User: The target is a bacterial DUF4911 domain-containing protein.

Target sequence: MFYNEYAMIIYVKLKDPSNTVYFQSIIGTYSHLAWTRTEDAKEGLIKIISTNERVDEVKELLRNLKDEIEFEEVKI

Starting binder: SRRREEIRGRAQRIVELLARALKEPGNQEVISEIEALMRRFLEIIKNEPLVSADVRENVRKQLDKFLSEGATSDTIDAAAIALLAVVIELQ

Modelled complex:
Amino acid sequence: MFYNEYAMIIYVKLKDPSNTVYFQSIIGTYSHLAWTRTEDAKEGLIKIISTNERVDEVKELLRNLKDEIEFEEVKI
Amino acid sequence: SRRREEIRGRAQRIVELLARALKEPGNQEVISEIEALMRRFLEIIKNEPLVSADVRENVRKQLDKFLSEGATSDTIDAAAIALLAVVIELQ
């Protein structure tokens, strides 16, 4: 309940799971926007944790990153 | 378990104070309380098997950065995100 007020979770699935480390390294340079962890390495499933205040910036970063890495936001 | 709830509750409390620090920049009483709670939390989770190693490492990194560089919007947000990962994992 409390974390839902502050936290936003986004899941993405990479088309090529070998890109997970690279994807996470790019997001990792923006530690004030988000933190990521691999949820399923074989499927390329990554959890992205952000805050309500920063989630729009995270979505912008993800939009820009689509030029380099194929992925889609998924529902869990 | 009581241990999971204790750790989760400690993380939640620090996040609440971090949010307050954003609203009250320069409130040194709030900042001092955050720092004290962060130092205790780092000791608590250092080798805590209930918290995943990657989550623990990020908490250490972002809380150490807050403690060394001071409270800015960036260090506050990074610390909050690291602690929210604990809250989510232990829910």

All structures and binding changes here are computed predictions, not measurements.

What does Q62P do? Binder Gln62, in helix 3, grazes target Ser31.

Expert: Predicted affinity falls sharply, and the binder cannot be placed reliably on the target. Proline lacks a backbone amide hydrogen and probably disrupts the helix. The starting binder remains the reference.

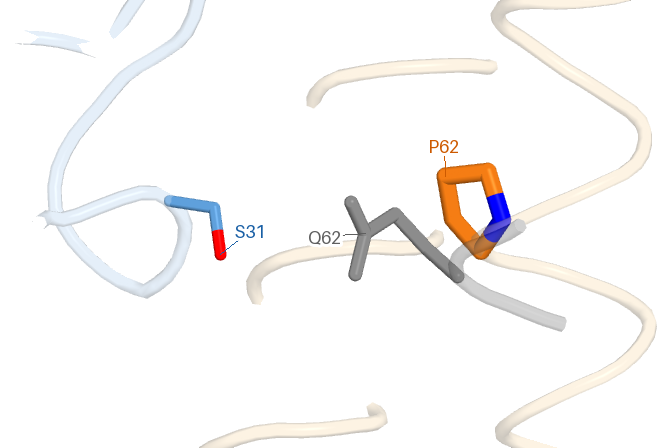
Q62P beside target Ser31, with the old side chain gray, the new one orange and target residues blue. The close-ups each come from a single predicted structure, whose polar contacts are dashed; the description keeps to bonds found in a majority of the models.

User: And N58D/Q62E/A78S? Binder Asn58 in helix 3 rests against target Trp35, while Gln62 and helix 4's Ala78 meet target Ser31.

Expert: This mutant is a far poorer predicted binder, with no dependable bound arrangement. Added charge and polarity may be costly to bury, but no single substitution can be blamed.

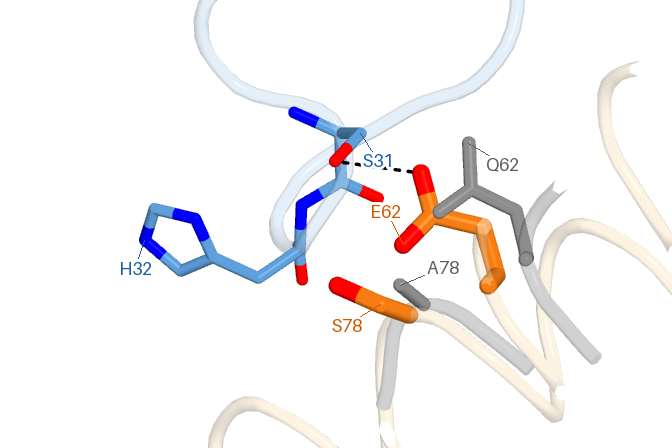
Q62E/A78S with target Ser31 and His32.

User: What about E16K/A78Q/I81L? Binder Glu16 in helix 1 touches target Phe2, Ala78 meets target Ser31, and Ile81 in helix 4 nestles among target His32, Leu33, Ala34, Trp35, Ile49 and Thr51.

Expert: Predicted affinity is much lower, and the complex becomes uncertain. Reshaping central Ile81, enlarging Ala78 or reversing the charge of Glu16 could each contribute.

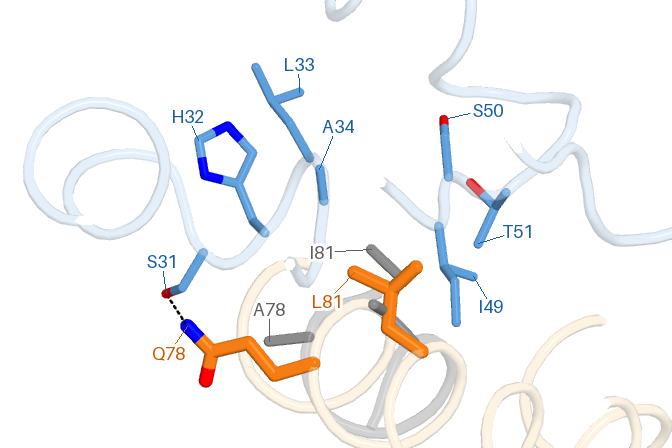
A78Q/I81L among target Ser31, His32, Leu33, Ala34, Ile49 and Thr51.

User: How does L37Q/Q62E fare? Binder Leu37 in helix 2 has no consistent target contact, and Gln62 grazes target Ser31.

Expert: Predicted affinity rises, and this mutant becomes the reference. Binder Glu62 hydrogen-bonds to target Ser31, while Gln37 stays off the interface. Binder Ser52 loses its hydrogen bond to target Arg37, and Leu84 leaves target Tyr3. A carboxylate accepting a bond from serine could explain the gain, though neither substitution is isolated.

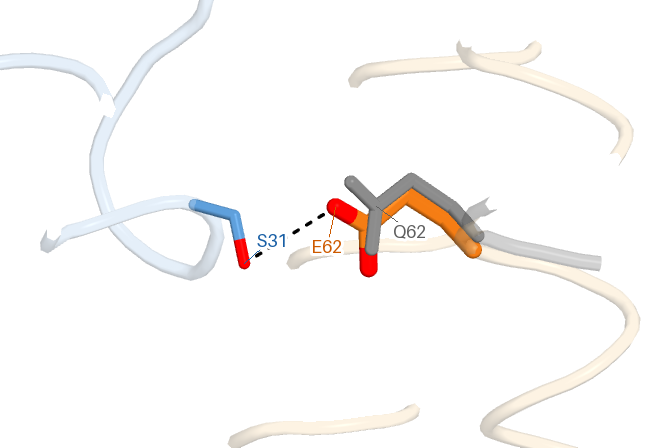
Q62E with target Ser31.

User: What does N58T do, where binder Asn58 lies against target Trp35?

Expert: It is predicted to impair binding severely. Thr58 keeps that contact and adds a hydrogen bond to Trp35. Binder Gln12 reaches target Tyr3, but Ile81 loses target Ile49. Threonine's branching near the backbone may suit this helical site poorly, outweighing the new bond.

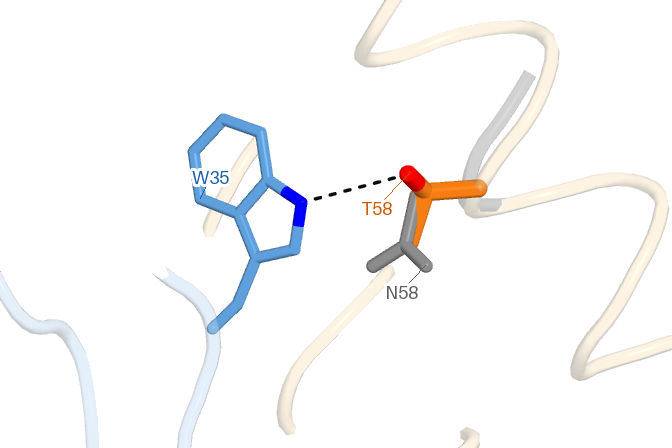
N58T with target Trp35.

User: And S52A/N58A/K65R? The binder's loop residue Ser52 brushes target Arg37, Asn58 meets target Trp35, and Lys65 in helix 3 skims target Ser31.

Expert: This is a better predicted binder and the new reference. Ala58 still touches Trp35, while Ala52 and Arg65 remain marginal. Binder Ala78 gains target His32, and Ile81 loses target Ile49, so that loss need not be decisive. Alanine may offer the ring a compact, helix-friendly neighbor, but the credit belongs to the set.

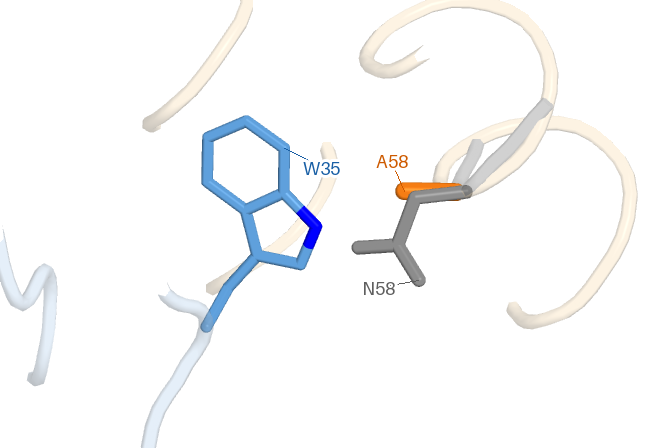
N58A with target Trp35.

User: What about A58K/E62Q? Binder Ala58 contacts target Trp35, and Glu62 hydrogen-bonds to target Ser31.

Expert: Predicted affinity falls steeply. Lys58 still lies against the ring, but Gln62 only brushes Ser31. Both the lost hydrogen bond and a long, charged side chain beside the tryptophan may matter.

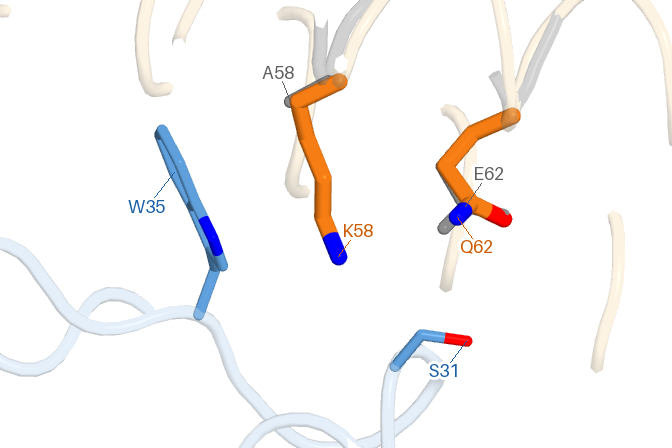
A58K/E62Q with target Ser31 and Trp35.

User: How about D77S? Binder Asp77 in helix 4 touches target His32 and forms a salt bridge with target Arg54.

Expert: The substitution is predicted to improve binding and joins the reference. Ser77 touches both residues, replacing the salt bridge with a hydrogen bond. Binder Leu22 gains target Glu53, while Ile81 loses target His32. Since binder Asp74 already pairs with Arg54, a small neutral partner may be easier to bury than a second acid.

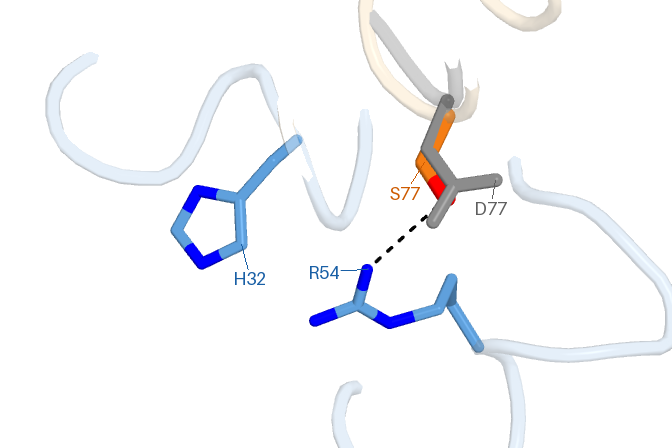
D77S with target His32 and Arg54.

User: What happens with K61E/L84F/I88S? Binder Lys61 in helix 3 skims target Gly28 and Ser31. In helix 4, Leu84 meets target Tyr6 and Ala7, and Ile88 meets target Phe2, Ile9 and Ile49.

Expert: Predicted affinity is far lower. Glu61 has no lasting contact, and Ser88 trades hydrophobic contacts for a hydrogen bond to target Lys47. Phe84 additionally reaches target Tyr3, Ile49 and Thr51, but binder helix 1 loses contacts with target Asn4 and Tyr6. Uncovering a hydrophobic patch and crowding its neighbors are plausible causes.

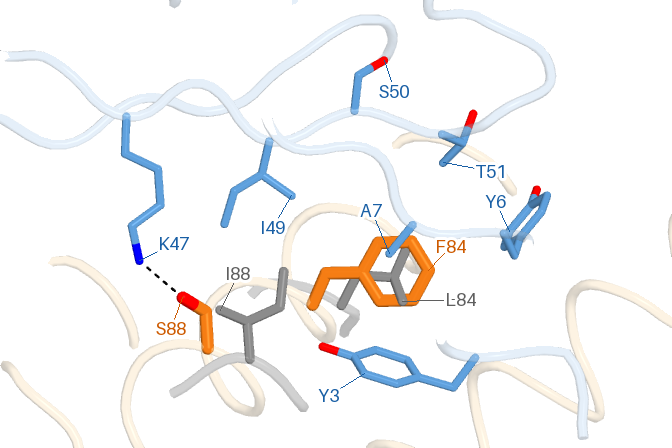
L84F/I88S among target Tyr3, Tyr6, Ala7, Lys47, Ile49 and Thr51.

User: And S73A/L84F? Binder Ser73 in helix 4 grazes target Arg54, and Leu84 meets target Tyr6 and Ala7.

Expert: This mutant is a poorer predicted binder. Ala73 stays marginal, Phe84 adds target Thr51, Ser77 bonds to target His32's backbone, and Ile81 regains target Ile49. However, binder Gln12 loses target Asn4, and Glu16 and Ala19 lose target Tyr6. Both Phe84 mutants shed helix 1 contacts, suggesting the ring is too bulky.

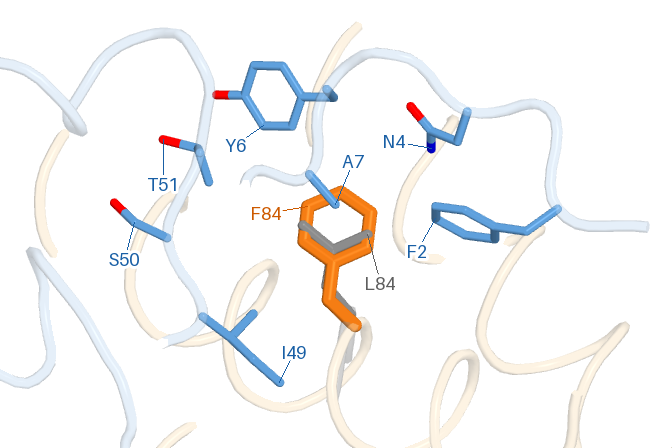
L84F among target Phe2, Asn4, Tyr6, Ala7, Ile49 and Thr51.

User: What does A58G do? Binder Ala58 sits against target Trp35.

Expert: Predicted affinity falls. Gly58 makes no consistent target contact, so alanine's methyl group probably helps by touching the ring, steadying the helix, or both.

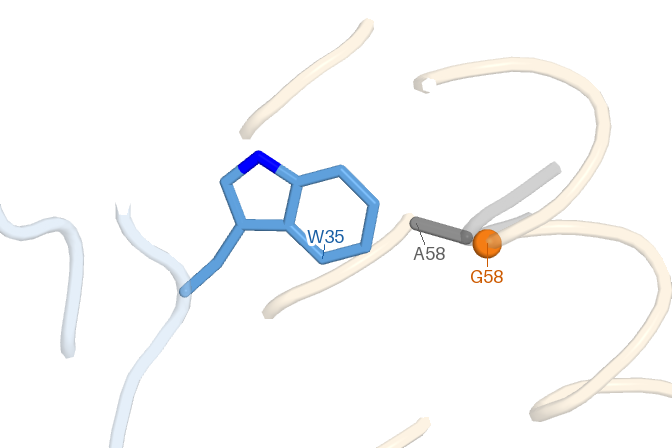
A58G with target Trp35.

User: How does V55R/D74S/L84V fare? Binder Val55 in helix 3 touches target Trp35, Asp74 in helix 4 meets target His32 and pairs with Arg54, and Leu84 contacts target Tyr6 and Ala7.

Expert: It is predicted to impair binding greatly, leaving no trustworthy bound structure. It puts charge beside the tryptophan, removes a salt-bridging acid and shortens a hydrophobic side chain, any of which might be responsible.

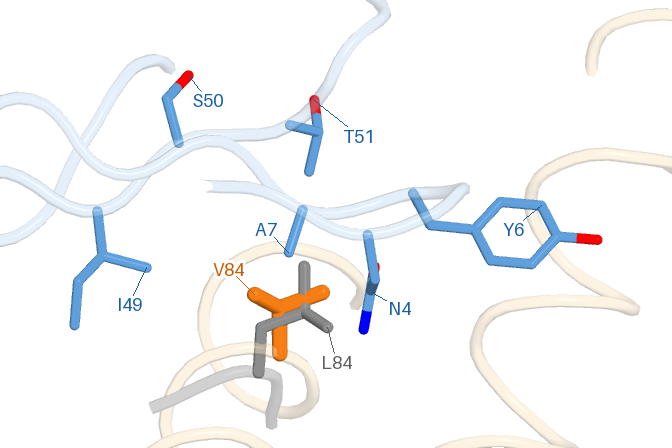
L84V among target Asn4, Tyr6, Ala7, Ile49 and Thr51.

User: And V15I? Binder Val15 in helix 1 leans on target Tyr6.

Expert: Predicted affinity is essentially unchanged, so the reference keeps valine. Ile15 still touches Tyr6, although binder Leu84 no longer does. The site seems to tolerate a slightly larger hydrophobic residue.

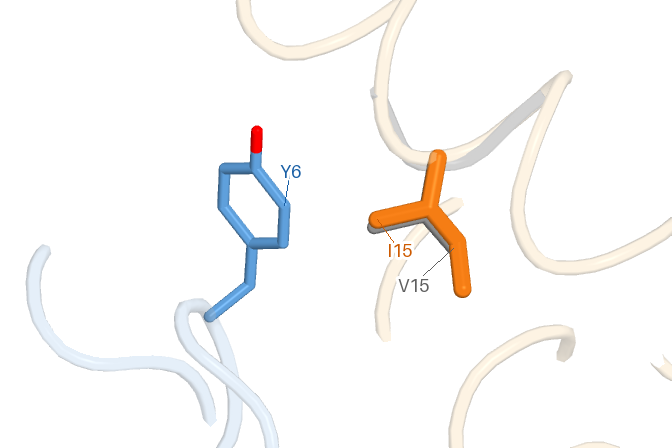
V15I with target Tyr6.

User: What about V15T/E62Q/V87I? Binder Val15 touches target Tyr6, Glu62 bonds to target Ser31, and Val87 in helix 4 meets target Phe2.

Expert: Predicted affinity is lower. Thr15 shifts to target Phe2 and Ile87 to target Tyr3, while Gln62 keeps the hydrogen bond here. Binder helix 1 loses contacts with target Asn4, Tyr6 and Glu53. That rearrangement, or the missing charge at binder position 62, may be the cost.

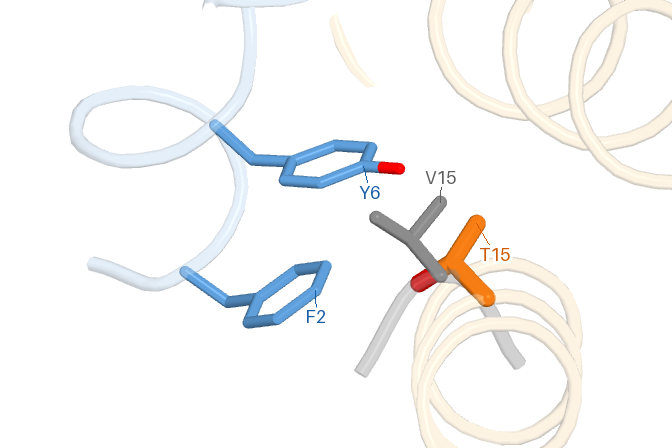
V15T with target Phe2 and Tyr6.

User: What does E48D do? Binder Glu48 lies in a loop, without a regular target partner.

Expert: The mutant is a comparable predicted binder and is not kept. Asp48 also stays off the interface, which may explain the tolerance. Elsewhere, binder Glu89 settles against target Trp35 and Arg37 but nears the target's like-charged Glu39, and Gln91 loses target Phe2.

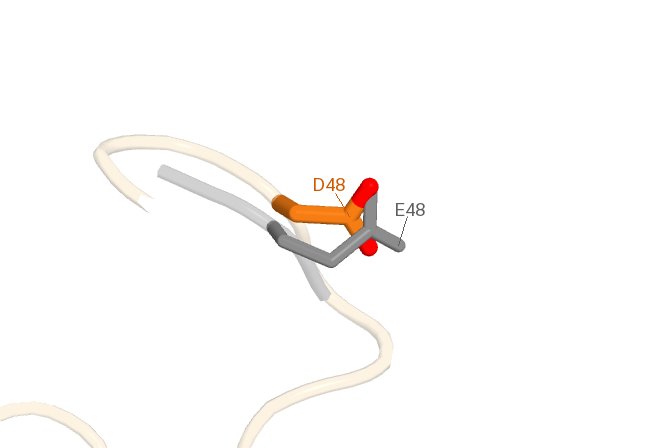
E48D, with no target residue near enough to show.

User: And E16A/A52R? Binder Glu16 now rests on target Tyr6, and Ala52 brushes target Arg37.

Expert: The pair is predicted to impair binding. Ala16 loses its contact, and Arg52 presses against the like-charged Arg37. Contacts with target Phe2, Asn4 and Glu53 also disappear. Repulsion and a looser helix 1 are both reasonable explanations.

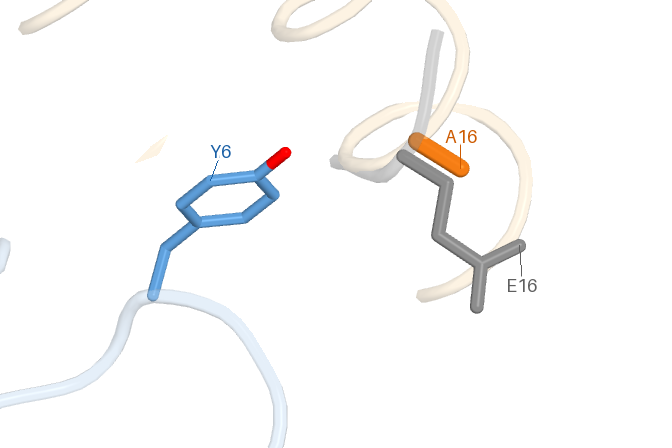
E16A with target Tyr6.

User: How about E89Q? Binder Glu89 in helix 4 forms a salt bridge with target Arg37.

Expert: Predicted affinity holds about level, and the reference stays. Gln89 only grazes Arg37, so this bridge appears dispensable, perhaps because binder Asp54 also pairs with that arginine.

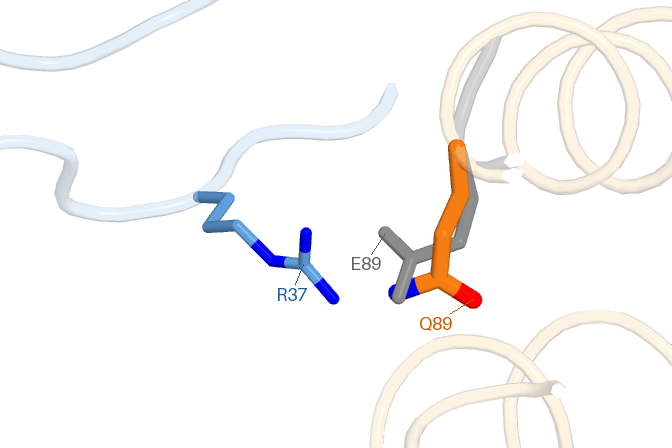
E89Q with target Arg37.

User: Which design is best overall, and what does this target want?

Expert: The best carries L37Q/S52A/N58A/Q62E/K65R/D77S, and its predicted affinity is much higher than the starting binder's.

Final sequence: SRRREEIRGRAQRIVELLARALKEPGNQEVISEIEAQMRRFLEIIKNEPLVAADVREAVRKELDRFLSEGATSDTISAAAIALLAVVIELQ

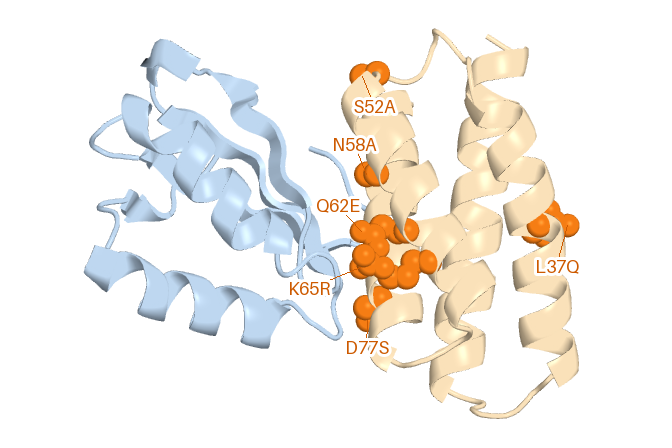
The whole final complex, with the target pale blue, the binder pale orange and side chains that differ from the start as orange spheres.

The predictions favor a hydrophobic face on binder helix 4: Ile81 against the target's Leu33 to Trp35, Ser50 and Thr51, Leu84 against target Tyr6 and Ala7, and Ile88 against target Phe2, Ile9 and Ile49. These positions change only in combinations, so their individual needs are inferred. Binder Val55, Ala58 and Ala85 cover target Trp35, with alanine the favored choice at 58. Helix 1 adds contact with target Tyr6, accepting valine or isoleucine at binder position 15.

Around this core, the predictions favor polar partners: binder Asp54 for target Arg37, Glu62 for target Ser31, and Asp74 with a small neutral Ser77 for target Arg54.

In the binder, they disfavor proline at 62 and threonine or glycine at 58. Less certainly, because the evidence comes from combined substitutions, they also disfavor charge at 55 or 58, arginine at 52, polar residues at 78 or 88, and phenylalanine at 84.